Designing a minibinder against a DUF2299 domain-containing protein

The target is a DUF2299 domain-containing protein from Candidatus Nanopusillus sp., and the binder is a 66-residue minibinder.

Target sequence: MKARFFFEALGSPKDFITQFLNKLLEDIKQFEGLEITNYKIEEPIEREIEVNGKKIKMWSSFLELEGSPKDFQSLLDFILMFSPSHIEIEGIKKIEFTKDELNNMLNAISARILQLTTVINDLNAKNQLLLHHLEKVAPRLAQQFKSKPEFKRKQ

Starting binder, the first current lead: MTREEIEERILEAMENISFVLSPSSPDFVVFRFDEEPEDEEDEIIQLIAAGLLKRIALEILAERLQ

Folding the sequences together gives this model.
């Protein structure tokens, strides 16, 4: 089994993006169960966004990684741990799991989803508190960041 | 200080914060303040600026998921 992974980063300044991706690569090298055969960190590409009439520069880059996972469980553990933005898999044959192996994998996926849901809910709550306080001290800026109604209707 | 002056201070502080948005980061965003705050008011301005960058970063990520 051969796999290619892409890990995205967006931010500023340019060197901080590259630093983050290099740190990520070093963490990936410590992961047991994936043999890395090739990697490349792309040169960051500039983006601009406008906030209240002021332009903020951002940089976009990604880490491209090639590797051979030990088995499917290791591939799943890797994906759940490092959250690649894109995955390409080749050389897959039939894969068989015991009941216990399948249960463990499904529970790991469920646990990761619950963890991410908790982070999202916490960030949303903190964002609403920030916006509330921002409206008091910087109302023109606050108008640019108000949440859309559809964001609040998934309850 | 006027509200307009506060807004400009917040926007300027945003330019001095290093950040990375990535799904591969535990909290999706990593920050580094490039300058030490001069006093408590400056620290509050920096924290508000970091919060706004985090909001912008999460909005960009949400657009990619659609």
């Amino acid at each position: 089994m051969k796999a290619r992974f892409f890990f995205e980063a967006l931010g500023s300044p340019k060197d901080f993006i590259t630093q983050f991706l290099n740190k990520l690569l070093e963490d990936i090298k410590q992961f047991e169960g994936l043999e890395i055969t090739n990697y490349k960190i792309e040169e960051p590409i500039e983006r601009e966004i406008e906030v209240n009439g002021k332009k903020i520069k951002m940089w976009s880059s990604f880490l491209e990684l090639e590797g051979s996972p030990k088995d499917f469980q290791s591939l799943l553990d890797f994906i759940l741990m490092f959250s690649p933005s894109h995955i390409e898999i080749e050389g897959i044959k039939k894969i068989e799991f015991t009941k216990d192996e399948l249960n463990n994998m499904l529970n790991a996926i469920s646990a990761r989803i619950l963890q991410l849901t908790t982070v999202i809910n916490d960030l949303n709550a903190k964002n609403q508190l920030l916006l509330h306080h921002l409206e008091k001290v910087a109302p023109r800026l606050a108008q640019q960041f108000k949440s859309k109604p559809e964001f609040k209707r998934k309850q | 200080m006027t509200r307009e002056e506060i807004e400009e201070r917040i926007l300027e502080a945003m330019e001095n914060i290093s950040f990375v948005l990535s799904p591969s980061s535990p909290d999706f965003v990593v920050f580094r303040f490039d300058e030490e705050p001069e006093d408590e008011e400056d620290e509050i301005i920096q924290l508000i600026a970091a919060g706004l960058l985090k909001r912008i970063a999460l909005e960009i990520l949400a657009e990619r998921l659609q």

Structures and outcomes alike are computed, not measured: a prediction model's view of the interface, rather than any assay, settles each verdict below.

Problem: Evaluate the effect of F28A together with R64Y on the affinity of the binder for the target. Phe28 sits in a binder loop, Arg64 near the end of the binder's second helix.

Solution: Predicted affinity decreases, and the current lead stays. Phe28 packs on the target's Leu116, and Ala28 keeps no steady contact. Arg64 forms a salt bridge with the target's Glu8, and Tyr64 only packs against that residue. One likely reason is that the pair gives up both a greasy contact and a charge pairing, but the variant cannot say which loss matters more.

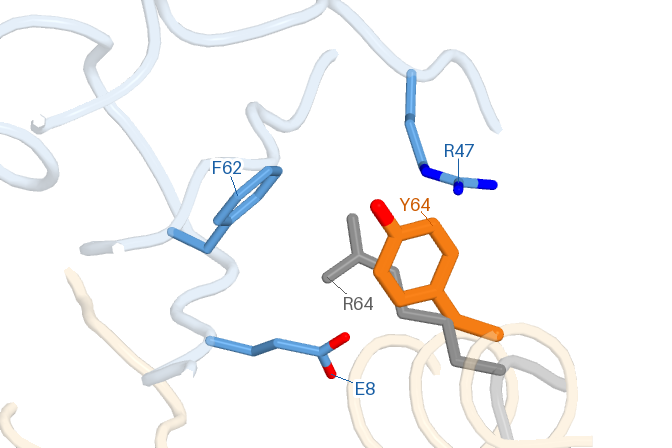
Close-up of R64Y near target residues Glu8, Arg47 and Phe62, with the old side chain gray, the new one orange and the target's residues blue; the old binder is laid onto the new pose. In every panel, a dashed line is a polar contact in that particular model; only those that persist from model to model count as bonds in the text.

Problem: How would you characterise the impact of R55A, in the middle of the binder's second helix, on the bound state?

Solution: The bound state is predicted to be essentially unaltered, so the current lead stays. Arg55 packs on the target's Asn127 and Phe145, and its side chain hydrogen-bonds to the backbone of Phe145. Ala55 is too short for most of this and just grazes Asn127. The inference is that, in this design, the arginine's contacts add little to the predicted binding.

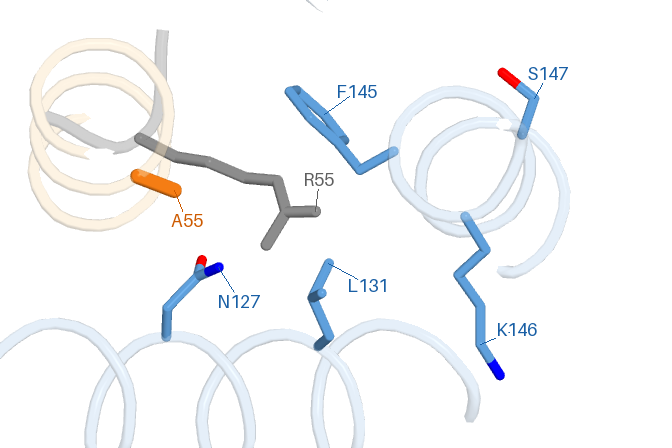
Close-up of R55A, with target residues Asn127, Leu131, Phe145, Lys146 and Ser147 drawn.

Problem: Arg64 is back in place in the current lead. If I introduce R64L there, does binding go down?

Solution: No, it is predicted to hold about steady, and the current lead is kept. Leu64 cannot form the salt bridge that Arg64 makes with the target's Glu8, and it finds no steady contact of its own. Arg64 also lies close to the target's Arg47, a like charge, so removing the arginine may remove a strain along with an attraction.

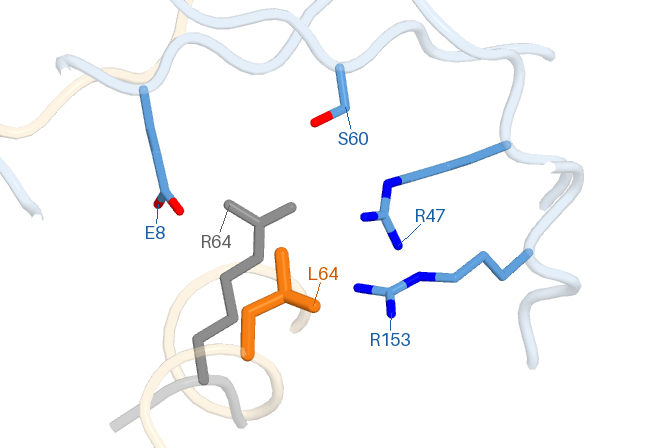
Close-up of R64L, with target residues Glu8, Arg47, Ser60 and Arg153 drawn.

Problem: Evaluate the effect of S22N on the affinity of the binder for the target. Ser22 lies in the loop just after the binder's first strand.

Solution: Predicted affinity increases, and this variant becomes the current lead. The contacts do not readily explain why. Ser22 hydrogen-bonds through its side chain to the backbone of the target's Glu8 and packs on Ala9 and Phe20; Asn22 keeps only the packing on Phe20. Nearby, the binder's Ser24 loses its hydrogen bonds to the backbone of the target's Phe82 and Ser83, while the binder's Phe28 gains packing on Leu123.

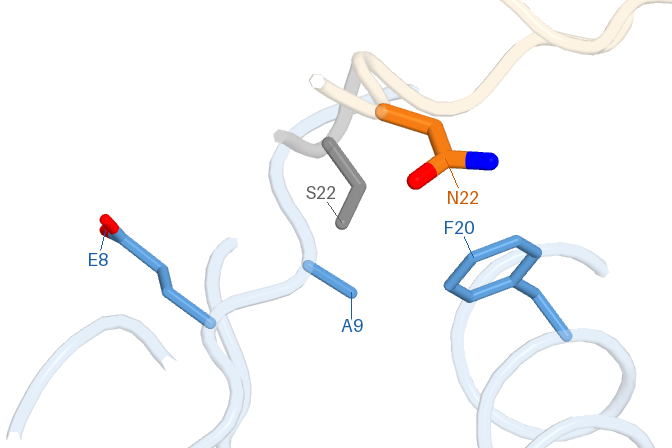
Close-up of S22N, with target residues Glu8, Ala9 and Phe20 drawn.

Problem: How would you characterise the impact of L11M plus F19L on the bound state? Leu11 is in the binder's first helix, Phe19 in its first strand.

Solution: The bound state is predicted to be strongly destabilised, and the current lead stays. In that lead, Leu11 packs on the target's Leu141. Phe19 packs on Gly11, Ser12 and Met58 and pairs backbone to backbone with Ser12. With both substitutions the model no longer places the binder with confidence, so there are no new contacts to compare, and this variant cannot separate the two changes.

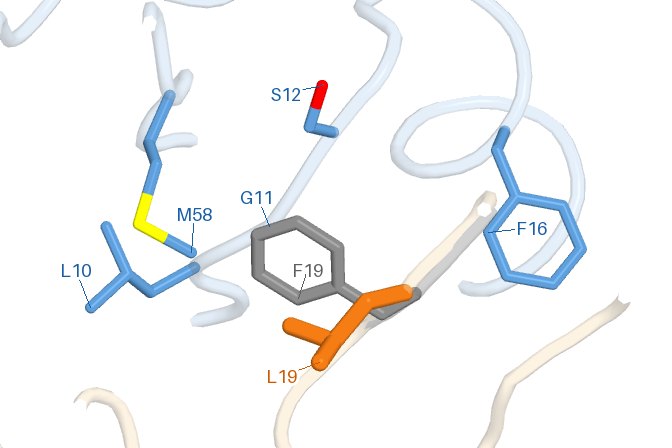
Close-up of F19L from the paired variant, with target residues Leu10, Gly11, Ser12, Phe16 and Met58 drawn.

Problem: Leu11 is now left alone. So if I introduce F19L by itself, does binding go down?

Solution: Yes, it is predicted to drop sharply, and the current lead stays. Again the model settles on no trustworthy placement. This one substitution is therefore enough to cause a large predicted loss, whatever L11M adds. Leucine is greasy too, but it is smaller than phenylalanine and has no aromatic ring, which may be what the surface around the target's Met58 misses.

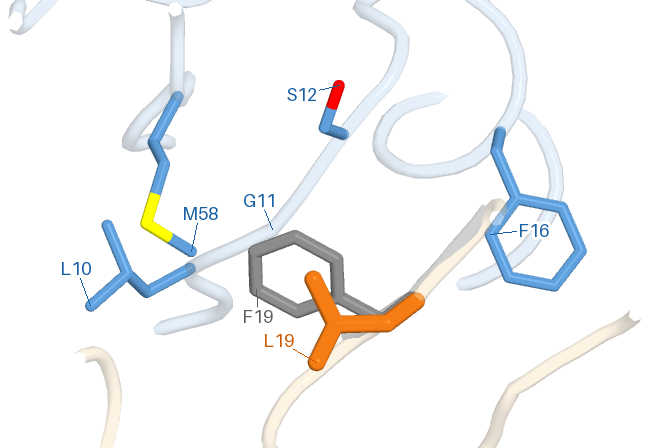
Close-up of F19L alone, with target residues Leu10, Gly11, Ser12, Phe16 and Met58 drawn.

Problem: Evaluate the effect of F19L combined with K54I on the affinity of the binder for the target. The binder's Lys54 is on its second helix.

Solution: Predicted affinity decreases by a large margin, and the current lead stays. This time Leu19 keeps the backbone pairing with the target's Ser12 but loses the packing on Gly11, Ser12 and Met58. Binder residue 54 has no steady target contact before or after. The binder shifts, and its Leu21 and Asn22 lose their packing on the target's Leu10 and Phe20. The result fits the idea that the ring of Phe19 matters beyond its backbone.

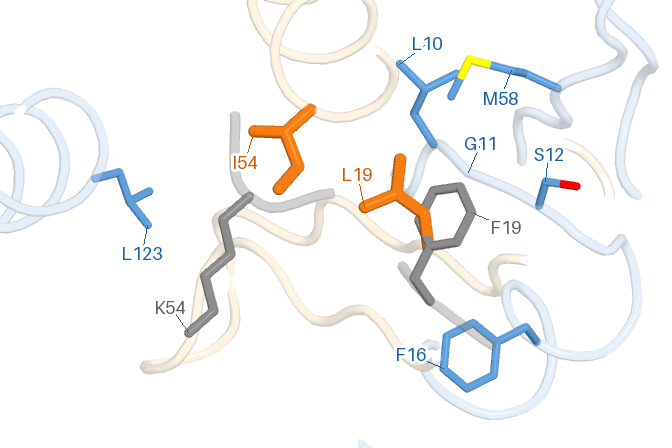
Close-up of F19L with K54I, with target residues Leu10, Gly11, Ser12, Phe16, Met58 and Leu123 drawn.

Problem: How would you characterise the impact of L52F, on the binder's second helix, on the bound state?

Solution: The bound state is predicted to be strongly destabilised, so the current lead stays. Leu52 nestles among the target's Leu130, Leu134, Leu141 and Phe145. Phe52 holds none of these steadily, and the binder's Ile56 also loses its packing on Phe145. Both side chains are greasy, so size is the likelier issue: the larger ring may not fit where leucine does.

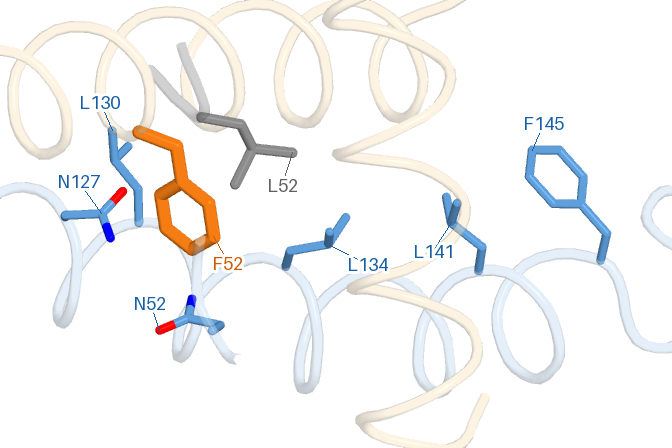
Close-up of L52F, with target residues Asn52, Asn127, Leu130, Leu134, Leu141 and Phe145 drawn.

Problem: Glu59 sits further along the same binder helix. If I introduce E59K, does binding go down?

Solution: Yes, a drop is predicted, and the current lead stays. Glu59 packs on the target's Val51 and Pro149, while Lys59 has no steady contact. The substitution reverses the charge, and the target has a lysine of its own in this region, Lys54, so like charges may be part of the cost.

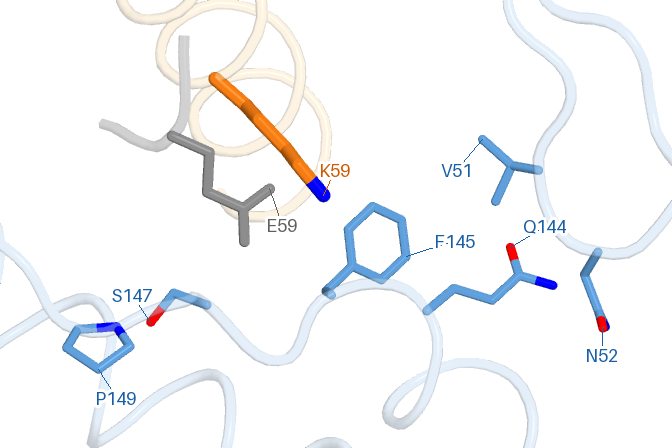
Close-up of E59K, with target residues Val51, Asn52, Gln144, Phe145, Ser147 and Pro149 drawn.

Problem: Evaluate the effect of P26W, in the loop before the binder's second strand, on the affinity of the binder for the target.

Solution: Predicted affinity decreases, and the current lead stays. Locally this looks odd: Pro26 makes only a glancing contact with the target's Val119, whereas Trp26 packs on both Gln115 and Val119. Elsewhere, though, the binder's Glu59 loses its packing on Pro149 and its Leu65 loses Phe151. Perhaps the bulky ring wins its own contacts at the expense of others.

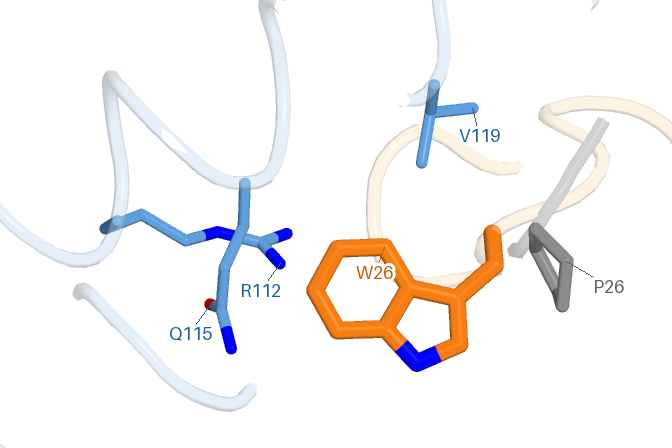
Close-up of P26W, with target residues Arg112, Gln115 and Val119 drawn.

Problem: Position 22 is asparagine in the current lead. How would you characterise the impact of N22E on the bound state?

Solution: The bound state is predicted to be destabilised, and the current lead stays. Both Asn22 and Glu22 pack on the target's Phe20, so the local contact survives. What changes is charge: glutamate puts a negative charge beside a greasy ring, which may be unfavourable. The binder's Ile56 and Ile60 also lose packing on the target's Ile56 and Met58.

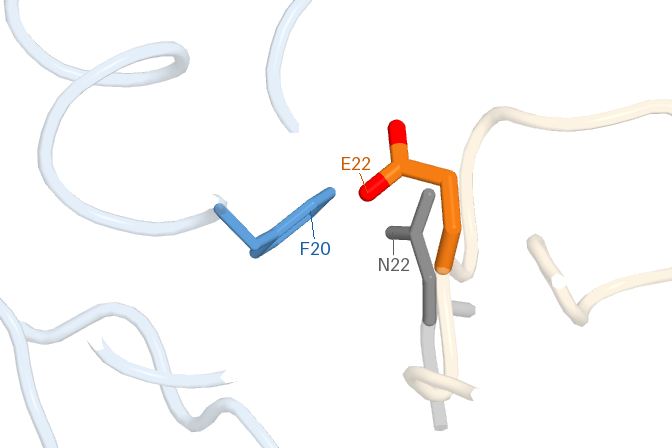
Close-up of N22E, with target residue Phe20 drawn.

Problem: Val20 is in the binder's first strand. So if I introduce V20A, does binding go down?

Solution: No, it is predicted to go up, and this variant becomes the current lead. Val20 packs on the target's Ala9, Phe16, Ile17 and Phe20; Ala20 keeps only the two phenylalanines. Meanwhile the binder's Asn22 gains a side-chain hydrogen bond to the backbone of Ser83, and its Pro23 gains packing on Glu8 and Leu10. A smaller side chain may let these neighbours settle better.

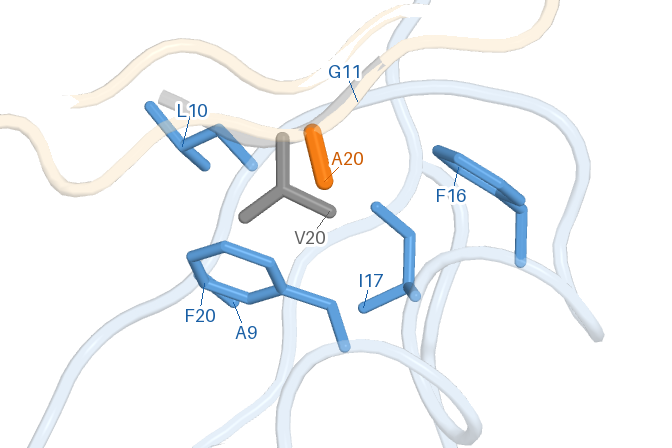
Close-up of V20A, with target residues Ala9, Leu10, Gly11, Phe16, Ile17 and Phe20 drawn.

Problem: Evaluate the effect of E59G together with L65K, both on the binder's second helix, on the affinity of the binder for the target.

Solution: Predicted affinity decreases by a large margin, and the current lead stays. In that lead, Glu59 hydrogen-bonds to the target's Asn52 and forms a salt bridge with Lys54, while Leu65 packs on Phe151. Neither replacement keeps a steady contact, and the binder shifts. Glycine has no charge to offer Lys54, and lysine is a poor match for a greasy ring, but the pair does not show which matters more.

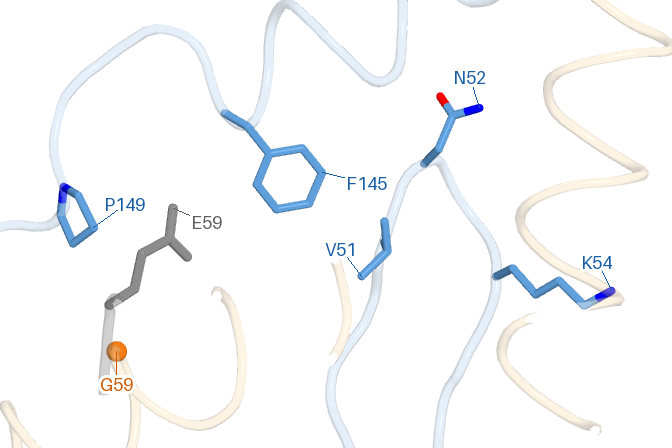
Close-up of E59G, with target residues Val51, Asn52, Lys54, Phe145 and Pro149 drawn.

Problem: How would you characterise the impact of E7R, on the binder's first helix, on the bound state?

Solution: The bound state is predicted to be strongly destabilised, so the current lead stays. Glu7 packs on the target's Arg140 and Leu141 and forms a salt bridge with Arg140. Arg7 would meet that arginine with a like charge, which probably explains much of the loss. In the shifted pose it touches Asn52 instead, and the binder's Arg3 and Pro26 lose contacts of their own.

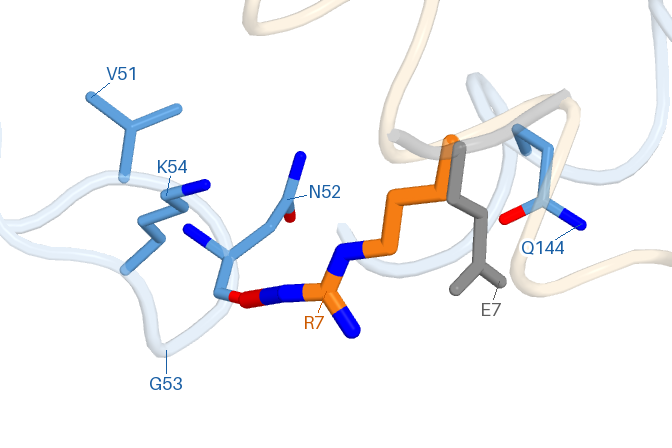
Close-up of E7R, with target residues Val51, Asn52, Gly53, Lys54 and Gln144 drawn and the old binder laid onto the new pose.

Problem: If I introduce N22K, does binding go down?

Solution: Yes, a steep drop is predicted, and the current lead stays. Asn22 hydrogen-bonds through its side chain to the backbone of the target's Ser83. Lys22 makes a similar bond to the backbone of Phe82 and packs on Phe20, so lost contact at this position is not the explanation. Like glutamate here, lysine brings a full charge close to Phe20, and that may be the common problem.

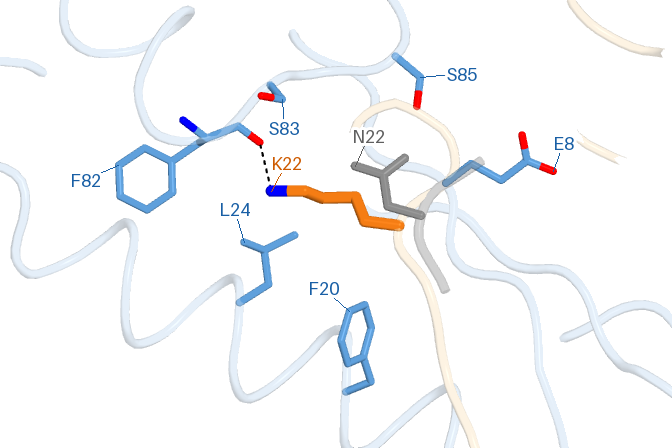
Close-up of N22K, with target residues Glu8, Phe20, Leu24, Phe82, Ser83 and Ser85 drawn.

Problem: Evaluate the effect of L21F plus D27E on the affinity of the binder for the target. Leu21 is in the binder's first strand, Asp27 in the loop that follows.

Solution: Predicted affinity increases, and this variant becomes the current lead. Phe21 keeps the backbone pairing and packing with the target's Leu10 and adds packing on Met58. Glu27 keeps the salt bridge with Arg112 and adds packing on Leu116. Both side chains are larger than those they replace, which may explain the extra reach, but the two are not tested apart, so neither earns the credit alone.

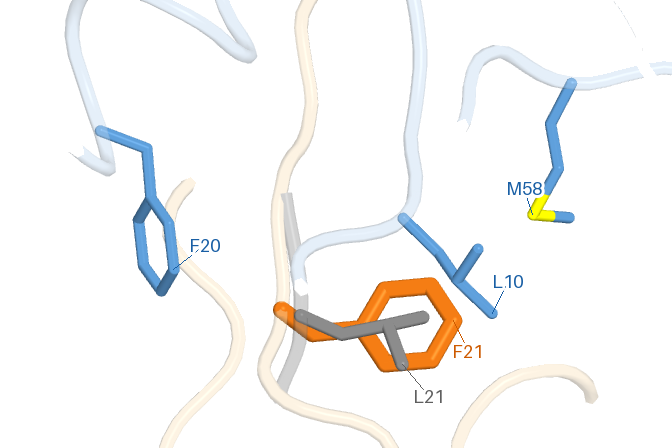
Close-up of L21F, with target residues Leu10, Phe20 and Met58 drawn.

Problem: How would you characterise the impact of E7P with R64Q on the bound state?

Solution: The bound state is predicted to be strongly destabilised, and the current lead stays. Pro7 packs on the target's Ala138 but loses Arg140 and Leu141, and Gln64 loses the salt bridge with Glu8. Both substitutions remove a charge that has an opposite partner on the target, a plausible reason for the fall, though their shares cannot be separated.

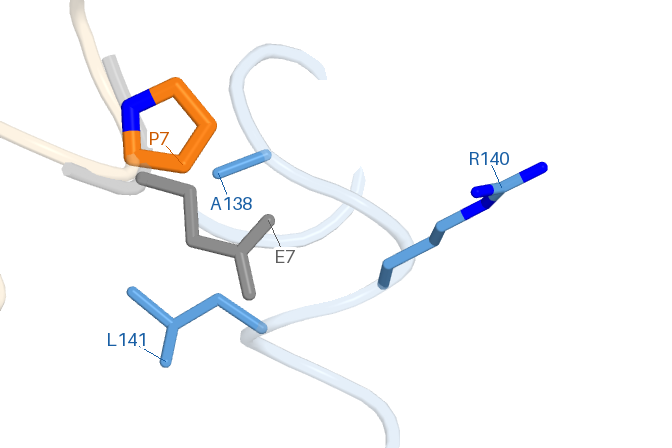
Close-up of E7P, with target residues Ala138, Arg140 and Leu141 drawn.

The overall best design is therefore the current lead carrying S22N, V20A, L21F and D27E. It is predicted to be far better than the starting binder, with a confidently modelled interface.

Final binder: MTREEIEERILEAMENISFAFNPSSPEFVVFRFDEEPEDEEDEIIQLIAAGLLKRIALEILAERLQ

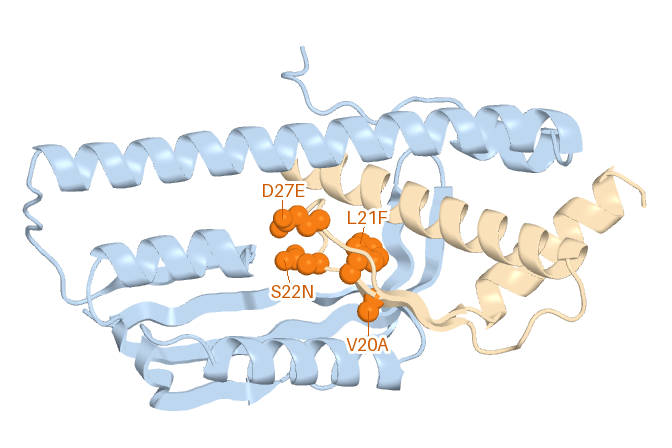
The whole final complex, with the target pale blue, the binder pale orange and the side chains that differ from the start shown as orange spheres.

What does this target want from a binder? The predictions favor an aromatic side chain at position 19, against the target's Gly11, Ser12 and Met58; leucine fails there even alone. They favor leucine at 52, sized for the greasy cluster of Leu130, Leu134, Leu141 and Phe145, and small alanine over valine at 20. At 22 they favor a polar, uncharged asparagine over serine, and disfavor either charge.

Negative charge suits positions 7 and 59, facing the target's Arg140 and Lys54. Reversing either charge is predicted to hurt, and the neutral replacements also fare badly, though only in pairs. Phenylalanine at 21 and glutamate at 27 look favorable together, with their separate shares unknown. A greasy residue at 65, beside Phe151, is a reasonable but unisolated preference.

Some positions seem more forgiving: in the starting design, alanine at 55 and leucine at 64 each leave the prediction about level. Avoid bulk at 26, where tryptophan gains contacts yet scores worse than proline. New contacts in one spot are no guarantee of a better predicted interface.